The surface this binder covers runs along an exposed strand, across a neighboring helix and onto nearby loops of a protein serine/threonine phosphatase from Pseudomonadota. The starting design, a 92-residue minibinder, pairs its fourth strand with the target's strand and lays its own helix alongside. The structures and the effects on binding described here all come from computation, and none has been checked by experiment.

Target sequence: MQTELEFYQLSSVGDREINQDCMAHRVCADYAVFVVADGLGGHQAGEKASRFFCQGLIEQAQAFQSQVKRQPEQGMRDWIAAAVNRMRDLFGDDPFAADAHTTCAILFLDDSRVITAHCGDSRIYRLNPSQVVWRTKDHSLTQQLFDEGEISEWEMGIHPEQNKLTRSINVVNPGAVDIRAFTAMQSGETIILCSDGFWESIKEQEFLQLSQPVSGKGELKKMAQMSILRAQGRSDNCTVQWVRKR

Starting binder: MEVIKEIETKDYLVAVLGIKIPAGKSPKKEEIGIMIMVIRLYKKENGKLKLVDTVSYIMFGNSLDEEEFKEYIKKIGEEIQKLFLKERENEK

This is the structural model for those sequences.
């Protein structure tokens, strides 16, 4: 994986006072993992939640990677449970831990497949130069409205209830995580992991600007800046990882 | 990016690198910045270093000053350095 992947990443506070997002990755010879987490909670608990989840996940990647390869769904569930246990330990006796939440968007790669796990409205997009192949479905009120035909795809980002999650990670009551397995990345394909501050101001077809053969760090930076500018002083924390198979 | 700490064994080098990039100040006058920590595992081969594993954390130090940032990176880096070396002992 180390020599077959090209990746870039960006995060910005946007127009908020604090950035409660976190992202991390581990890239070695035979697998890679990428994670974006969007923290929710006051008194610094939100930034702790996203940070402690990312730390717990990455620290334990090697211990769980073989099980994930053999049993993708159970392996990912066990690994995420271990990350939540680590979060709990890292919070210790913090009185705000019970009210702290985080989303997660997790990408696990090897030569055989793509495995995704997510909870909340941070997203994973698989792209080729011609199309958005798929994206994760949000655990949110607006995703439910979209699925029921009440709003369009682009209305999800601007809807008054856009920030209403139906699932999230929490050390007391962790939400259910959706886990999917897909075919291995093909050369020239791109996977994007992002928090809602990136995707909510970007039309789905505009993601194809990131999936062209010439796309790279410059195009990613431009699109993140565009996302922030389109929010007209109201942008959320904006976090994105761009991953390309060579 | 600055090397914060290295641990060297017979067969391996583990380096913790970090950087804090300024991104302005909050309305409360707290510095907002991007904290990047990278932990690299190198294998020693024929007098050269080969990069074999990388971990990266990208997070925000909304309230951390430079010394708090370095201390935080050092603590996490030490934990991951130990894990990297332990994982490689099991491969011998």
């Amino acid at each position: 994986m180390q020599t077959e992947l090209e990746f870039y990443q960006l995060s910005s506070v946007g127009d908020r006072e604090i950035n409660q997002d976190c992202m991390a990755h581990r890239v070695c010879a035979d697998y890679a993992v990428f994670v974006v987490a969007d923290g929710l909670g006051g008194h610094q608990a939100g930034e702790k939640a996203s940070r402690f989840f990312c730390q717990g996940l990455i620290e334990q990647a090697q211990a769980f990677q073989s099980q994930v390869k053999r049993q993708p769904e159970q392996g990912m569930r066990d690994w995420i449970a271990a990350a939540v246990n680590r979060m709990r330990d890292l919070f210790g006796d913090d009185p705000f831990a019970a009210d702290a939440h985080t989303t997660c968007a997790i990408l696990f790669l090897d030569d055989s497949r793509v495995i995704t796990a997510h909870c909340g409205d941070s997203r994973i997009y698989r792209l080729n130069p011609s199309q958005v192949v798929w994206r994760t479905k949000d655990h949110s009120l607006t995703q439910q409205l979209f699925d029921e035909g009440e709003i369009s795809e682009w209305e999800m980002g601007i809807h008054p209830e856009q920030n209403k999650l139906t699932r999230s990670i929490n050390v007391v009551n962790p939400g259910a995580v959706d886990i999917r397995a897909f075919t291995a990345m093909q050369s020239g394909e791109t996977i994007i992991l992002c928090s809602d501050g990136f995707w909510e101001s970007i039309k789905e077809q505009e993601f194809l600007q990131l999936s062209q053969p010439v796309s790279g760090k410059g195009e990613l930076k431009k699109m993140a800046q565009m996302s922030i500018l389109r929010a007209q002083g109201r942008s959320d924390n904006c976090t994105v990882q761009w991953v390309r198979k060579r | 990016m600055e090397v914060i700490k290295e641990i060297e064994t017979k067969d391996y080098l583990v380096a913790v690198l970090g950087i804090k990039i300024p991104a302005g100040k909050s309305p409360k006058k707290e510095e907002i910045g991007i904290m990047i920590m990278v932990i690299r595992l190198y294998k020693k081969e024929n007098g050269k270093l080969k990069l074999v594993d990388t971990v990266s954390y990208i997070m925000f130090g909304n309230s951390l000053d430079e010394e708090e940032f370095k201390e935080y990176i050092k603590k996490i880096g030490e934990e991951i350095q130990k894990l990297f070396l332990k994982e490689r002992e099991n491969e011998k």

Every substitution is in the binder, and each trial is compared with the parent, the best design up to that point.

What does Val52Ile/Val55Leu do in the pairing strand?

Prediction: The variant ranks about level with the parent, which stays. Position 52 only grazes the target with either side chain. Leu55 keeps valine's contact with target Ile58 but loses the one with Arg26, so the extra bulk brings no evident gain.

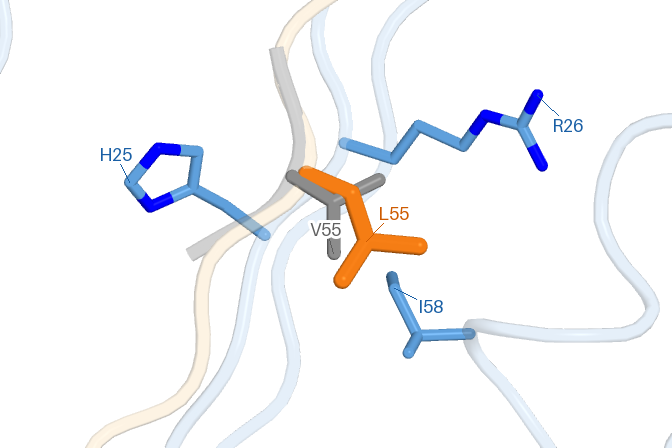
Val55Leu near target His25, Arg26 and Ile58, with the old side chain gray, the new one orange and target residues blue. Each close-up shows one of several predicted models, with close polar atoms joined by dashes; the discussion ignores those that don't recur across predictions.

How does Asn62His/Glu79Arg/Leu83Tyr fare, spanning a loop and the helix?

Prediction: Computed binding goes down, and the substitutions are dropped. In the parent, Asn62 rests on target Ile18, Glu79 forms a salt bridge with target Arg86, and Leu83 lies against target Glu59. The variant cannot be placed reliably, so what becomes of these contacts is unknown.

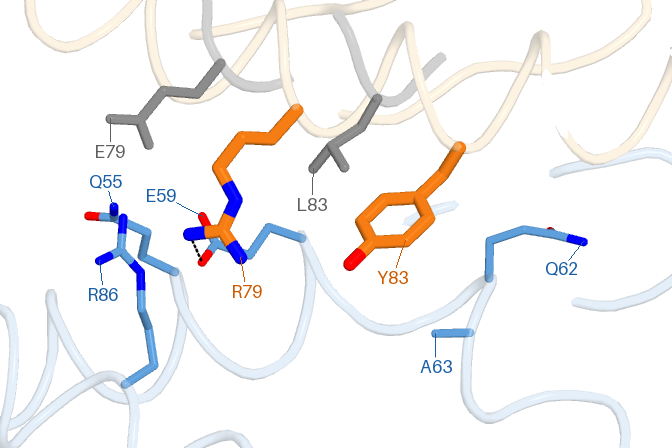
Glu79Arg and Leu83Tyr near target Gln55, Glu59, Gln62 and Arg86.

What about Ile32Arg/Glu79Gln/Glu87Tyr, in another loop and the helix?

Prediction: This design ranks lower and is set aside. It replaces Ile32, which touches target Val13, and removes the acids that pair with target Arg86 and Arg26. Losing those salt bridges could matter, but the modeled complex is too uncertain to tell.

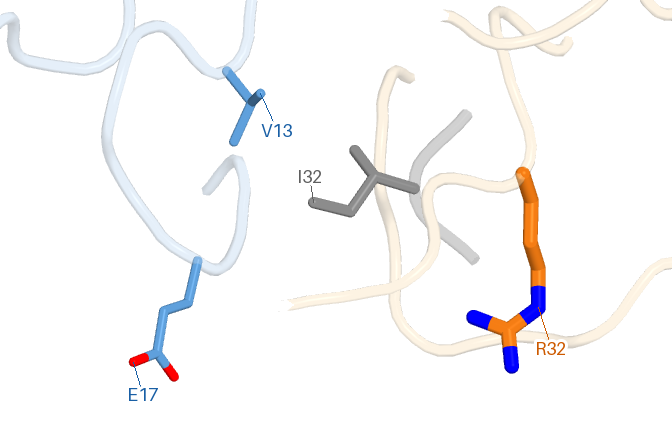
Ile32Arg beside target Val13 and Glu17.

What happens with Glu79Lys/Glu87Leu, both on the helix?

Prediction: The variant is expected to be a weaker binder, so the parent stands. Again there is no trustworthy arrangement to inspect. Lysine could in principle suit nearby target Glu59, whereas leucine cannot reproduce the salt bridge from binder Glu87 to target Arg26.

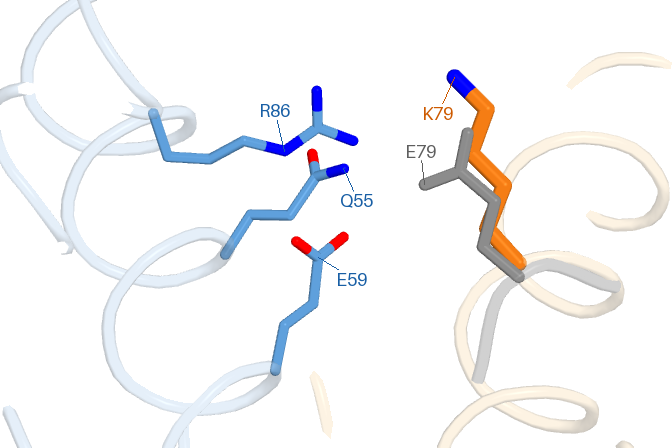
Glu79Lys, laid onto the parent's pose, near target Gln55, Glu59 and Arg86.

Where does Ser63Ala/Leu83Phe/Glu87Arg leave the design?

Prediction: It underperforms in silico and is not kept. The parent's loop residue Ser63 only brushes target Gln44. On the helix, the substitutions enlarge the side chain facing target Glu59 and put a positive charge where an acid met target Arg26. Repulsion is plausible, though the variant's position on the target is unresolved.

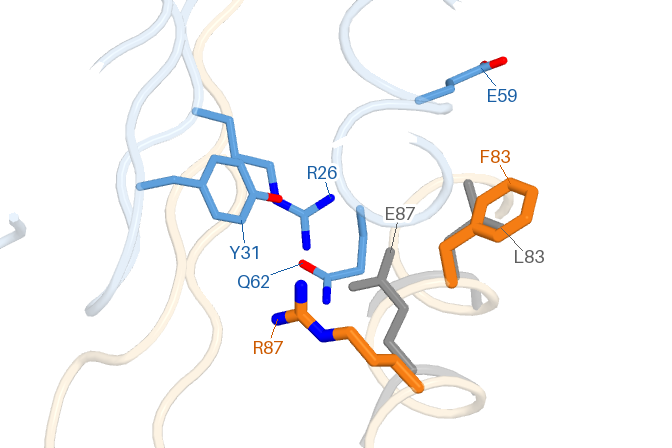
Glu87Arg and Leu83Phe, laid onto the parent's pose, near target Arg26, Tyr31, Glu59 and Gln62.

What comes of Tyr57Phe/Ile58Val, neighbors in the pairing strand?

Prediction: Predicted affinity increases, and this becomes the parent. Phe57 gives up tyrosine's hydrogen bond to the backbone of target Gln55, but still lies against target Gln55 and Ile58 and now reaches Ala24 and Cys54. That largely nonpolar patch may suit a ring without a hydroxyl.

Binder Val58 keeps its backbone pairing and packing with target Met23 while losing contact with Gln9. Binder Asn62 also gains a hydrogen bond to the backbone of target Asn19. Neither substitution can be credited alone.

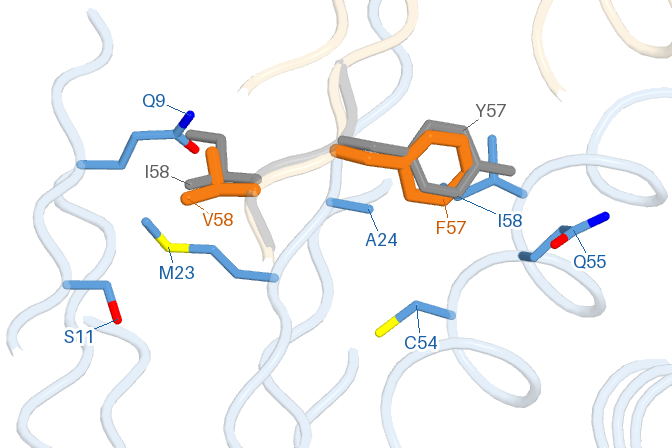
Tyr57Phe and Ile58Val among target Gln9, Met23, Ala24, Cys54, Gln55 and Ile58.

How about Ile34Leu/Leu51Val/Val55Leu, in a loop and the pairing strand?

Prediction: Computed binding is essentially unchanged, and the parent is retained. Positions 34 and 51 still just skim target Ser11 and Gln2, respectively, while Leu55 meets target Arg26 and Ile58 as valine did. Binder Phe57 adds a contact with target Cys22, to no apparent benefit.

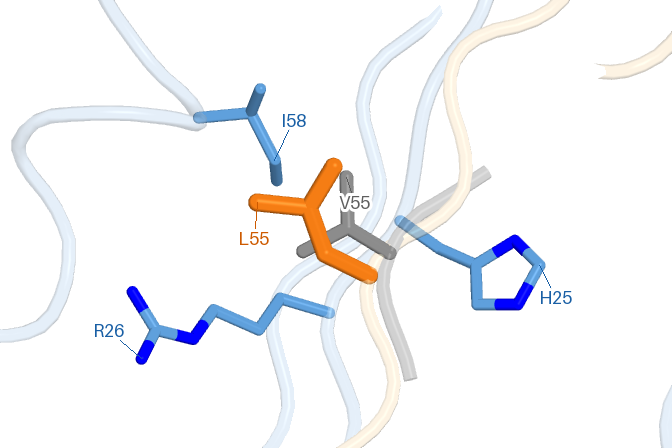
Val55Leu alongside target His25, Arg26 and Ile58.

What is the effect of Ile32Asn/Asn62Arg in the loops?

Prediction: The ranking hardly moves, so neither is adopted. Asn32 hydrogen-bonds to the backbone of target Glu17, where isoleucine now has no lasting contact. Arg62 gives up asparagine's contacts with target Ile18, Asn19 and Glu47 and merely brushes Gln44, while binder Pro27 leaves target Glu17. Gains and losses may cancel.

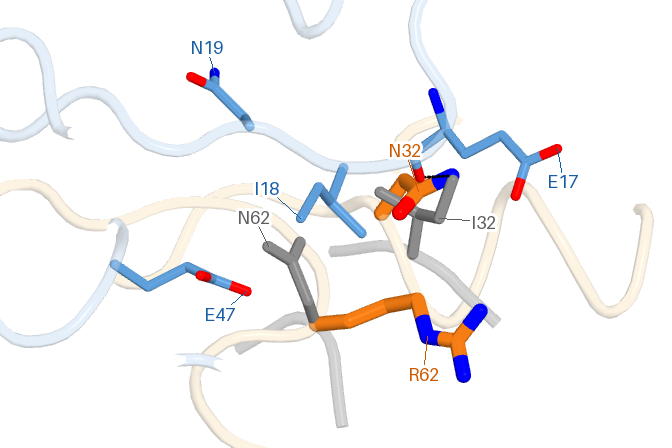
Asn62Arg and Ile32Asn near target Glu17, Ile18, Asn19 and Glu47.

How does Asp53Glu/Asn62His compare, in the strand and the loop after it?

Prediction: It outperforms the parent in silico and replaces it. Glu53 preserves the salt bridge to target Arg26 and the packing against Cys28. His62 stays on target Ile18 but lacks asparagine's hydrogen bonds to Asn19 and Glu47, and binder Pro27 loses target Glu17. These contacts do not explain the gain.

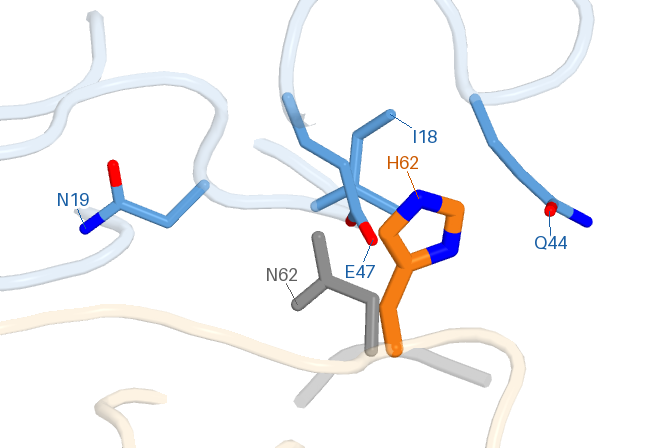
Asn62His near target Ile18, Asn19, Gln44 and Glu47.

What follows from Leu51Phe/Ser56Ala in the pairing strand?

Prediction: Computed binding falls sharply, and the pair is discarded. Phe51 touches target Gln2 as leucine did. Ala56 keeps the backbone pairing with target His25 but has no hydroxyl for serine's hydrogen bond to target Gln9. Binder Thr54 also loses its hydrogen bond to target Gln2, and binder Val58 its current contact with Gln9. These polar links may matter, though the larger Phe51 could also contribute.

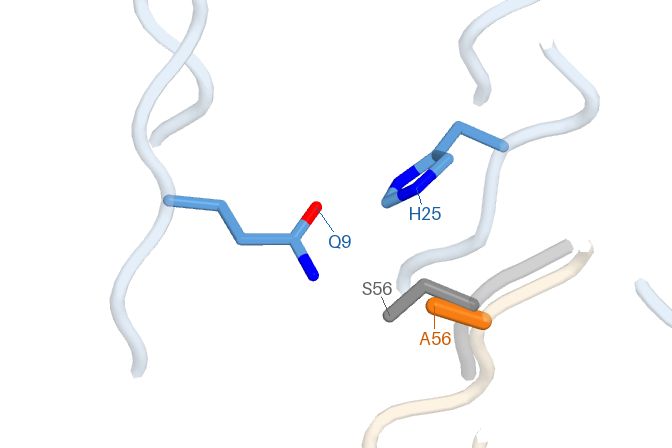
Ser56Ala beside target Gln9 and His25.

What does Glu53Asp/Ile76Leu do, restoring a strand residue and altering the helix?

Prediction: The design ranks higher and is carried forward. Asp53 keeps the same target partners, Arg26 and Cys28. Leu76 settles against target Gln55, which isoleucine only grazed in the parent, perhaps because leucine branches farther from the backbone.

Elsewhere, binder His62 gains target Asn19 and Gln44, binder Pro27 regains target Glu17, and binder Phe57 loses target Cys54. The benefit may be spread across these adjustments.

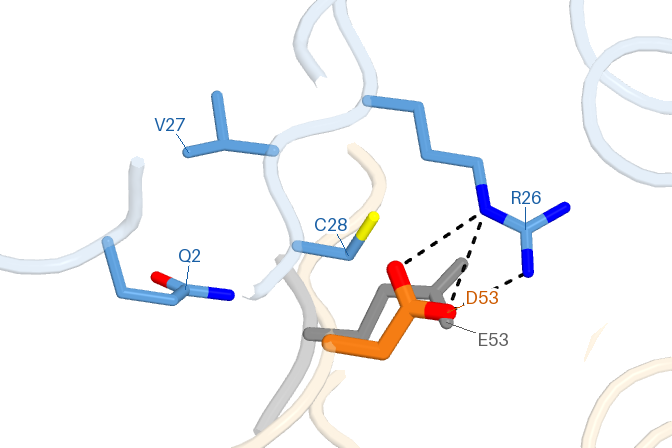
Glu53Asp near target Gln2, Arg26, Val27 and Cys28.

What about Leu51Val/Phe84His, in the strand and the helix?

Prediction: The variant is expected to be a much weaker binder and is rejected. Val51 still touches target Gln2, but His84 fails to maintain phenylalanine's contact with target Arg26. Other contacts shift, with binder Tyr72 moving from target Arg51 to Gln55. Since Leu51Val was tolerated in an earlier combination, suspicion falls on the smaller, more polar ring at 84.

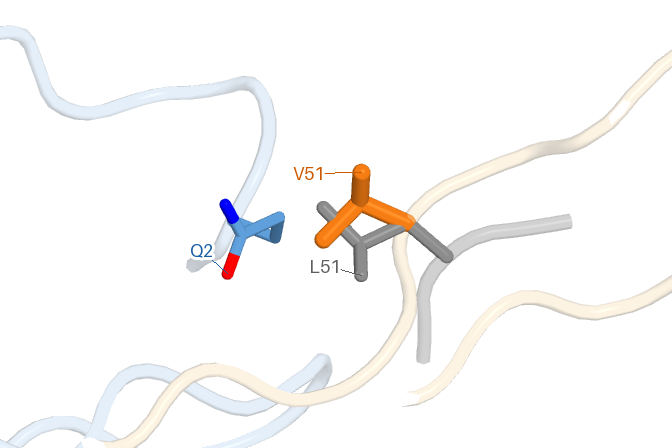
Leu51Val next to target Gln2.

How does Leu51Ser/Glu87Asn turn out, also in the strand and the helix?

Prediction: It ranks far lower, leaving the parent in place. Ser51 scarcely reaches target Gln2. Asn87 still touches target Gln62 but, being neutral, cannot form the salt bridge with Arg26. Every trial replacing binder Glu87 has ranked lower, suggesting that its charge matters, although it is never changed alone.

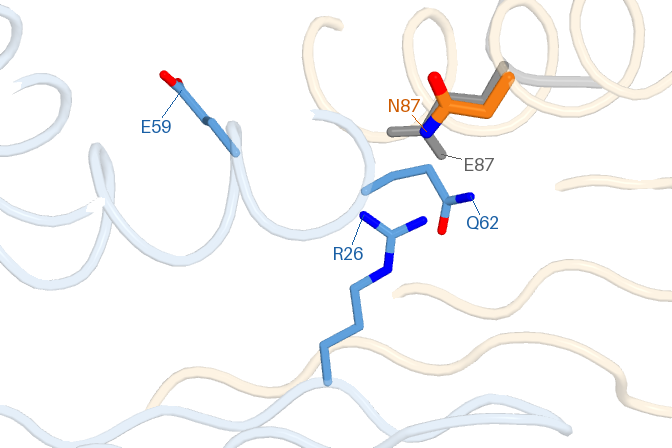
Glu87Asn near target Arg26, Glu59 and Gln62.

What happens with Gly18Val/Glu79Lys, in the second strand and the helix?

Prediction: Computed binding goes up, giving a new parent. Position 18 has no lasting target contact either way. Glu79 paired with target Arg86 but sat near the like charge of target Glu59. Lys79 reverses this, lying against Glu59 with Arg86 as its like-charged neighbor.

That trade may be favorable, or Val18 may help by supporting the binder's strand. The result also points to Glu87Leu as the likelier problem when it accompanied Glu79Lys earlier.

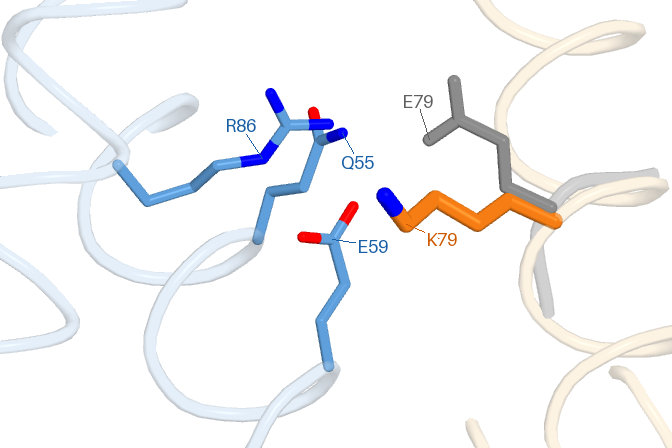
Glu79Lys near target Gln55, Glu59 and Arg86.

Where does Val52Asn/Leu76Ala/Leu83Phe lead?

Prediction: Predicted affinity decreases steeply, and none is kept. The parent's Val52 is peripheral, while Leu76 and Leu83 rest on target Gln55 and Glu59. Shrinking one leucine and enlarging the other may spoil the fit between the helices, but no dependable model of the complex emerges to show it.

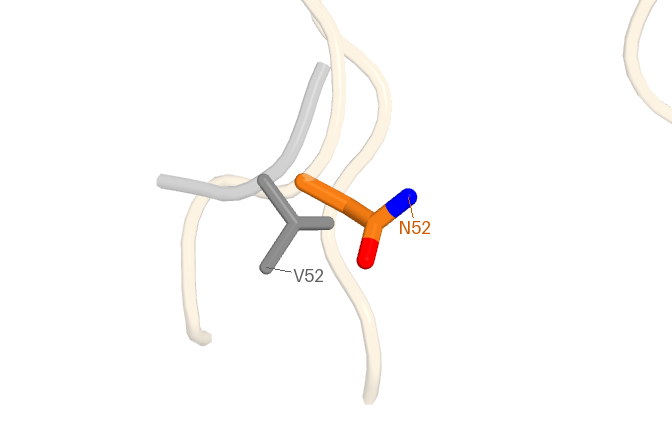
Val52Asn, with no target residue close enough to be drawn.

What does Ile34Met/Ser63Phe change in the loops?

Prediction: It performs about as well as the parent in silico and is not taken up. Met34 touches target Ser11, as isoleucine does. Ser63 by now hydrogen-bonds to target Gln44, Glu47 and Arg51, and Phe63 trades those bonds for packing against Glu47 and Arg51. Nonpolar contact may compensate for the lost polar ones.

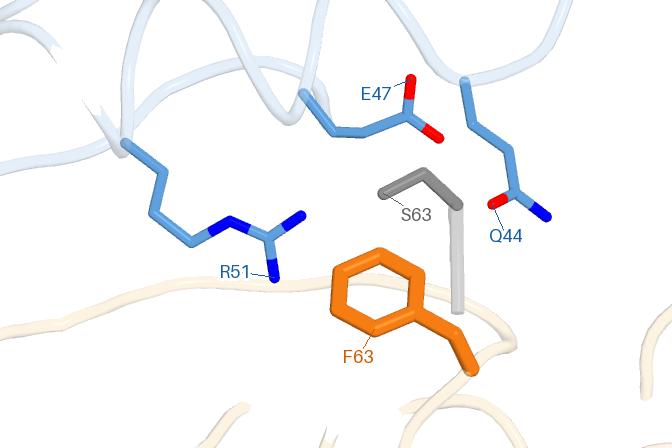
Ser63Phe near target Gln44, Glu47 and Arg51, with the old binder laid onto the new pose.

How does Ile19Gly/Met37Leu/Val52Ile fare, across the second, third and fourth strands?

Prediction: The variant is expected to be a stronger binder and becomes the parent. Positions 19 and 37 have no persistent target contact before or after, and Ile52 only skims target Val27, Cys28 and Ala29. The interface offers no explanation, so an effect on the binder's own fold is one possibility.

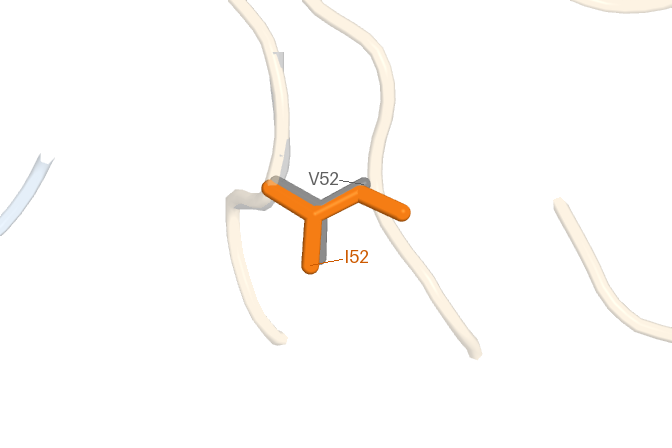
Val52Ile, with no target residue near enough to show.

This last design is the best overall, ranking far above the start with a confidently modeled interface. It carries Gly18Val/Ile19Gly/Met37Leu/Val52Ile/Tyr57Phe/Ile58Val/Asn62His/Ile76Leu/Glu79Lys.

Final binder: MEVIKEIETKDYLVAVLVGKIPAGKSPKKEEIGIMILVIRLYKKENGKLKLIDTVSFVMFGHSLDEEEFKEYIKKLGEKIQKLFLKERENEK

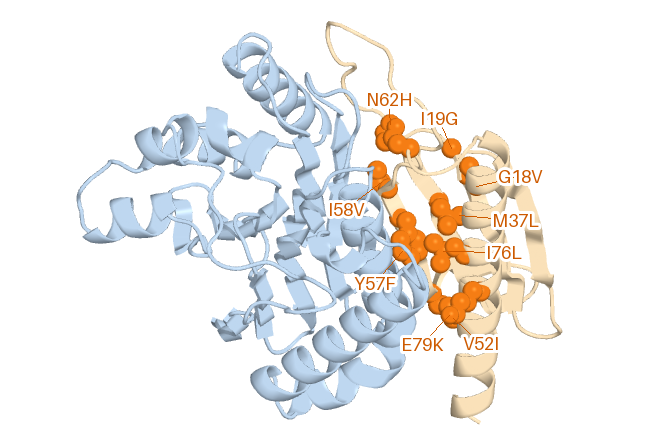
The whole final complex, with the target pale blue, the binder pale orange and side chains that differ from the start as orange spheres.

For this target, the predictions favor a binder strand whose residues 54, 56 and 58 pair backbone to backbone with target Val27, His25 and Met23. Thr54 and Ser56 add hydroxyls for target Gln2 and Gln9. Binder position 57 suits a nonpolar aromatic ring against target Ala24, Gln55 and Ile58, with valine beside it at 58, while valine or leucine serves at 55.

Around target Arg26, the favored arrangement is an acid at binder position 53, phenylalanine at 84 and glutamate at 87. Along the target's helix, it is binder Leu76 against Gln55, with binder Leu83 and Lys79 against Glu59, the lysine forming a salt bridge in the final model. Binder His62 covers target Ile18 and Asn19, and position 63 appears to accept either hydrogen bonding or aromatic packing.

The predictions argue against removing the charge at binder position 87 or the hydroxyl at 56, placing histidine at 84, or putting an aromatic ring at 83. Each of these was tried only alongside other substitutions, so the cautions remain inferences.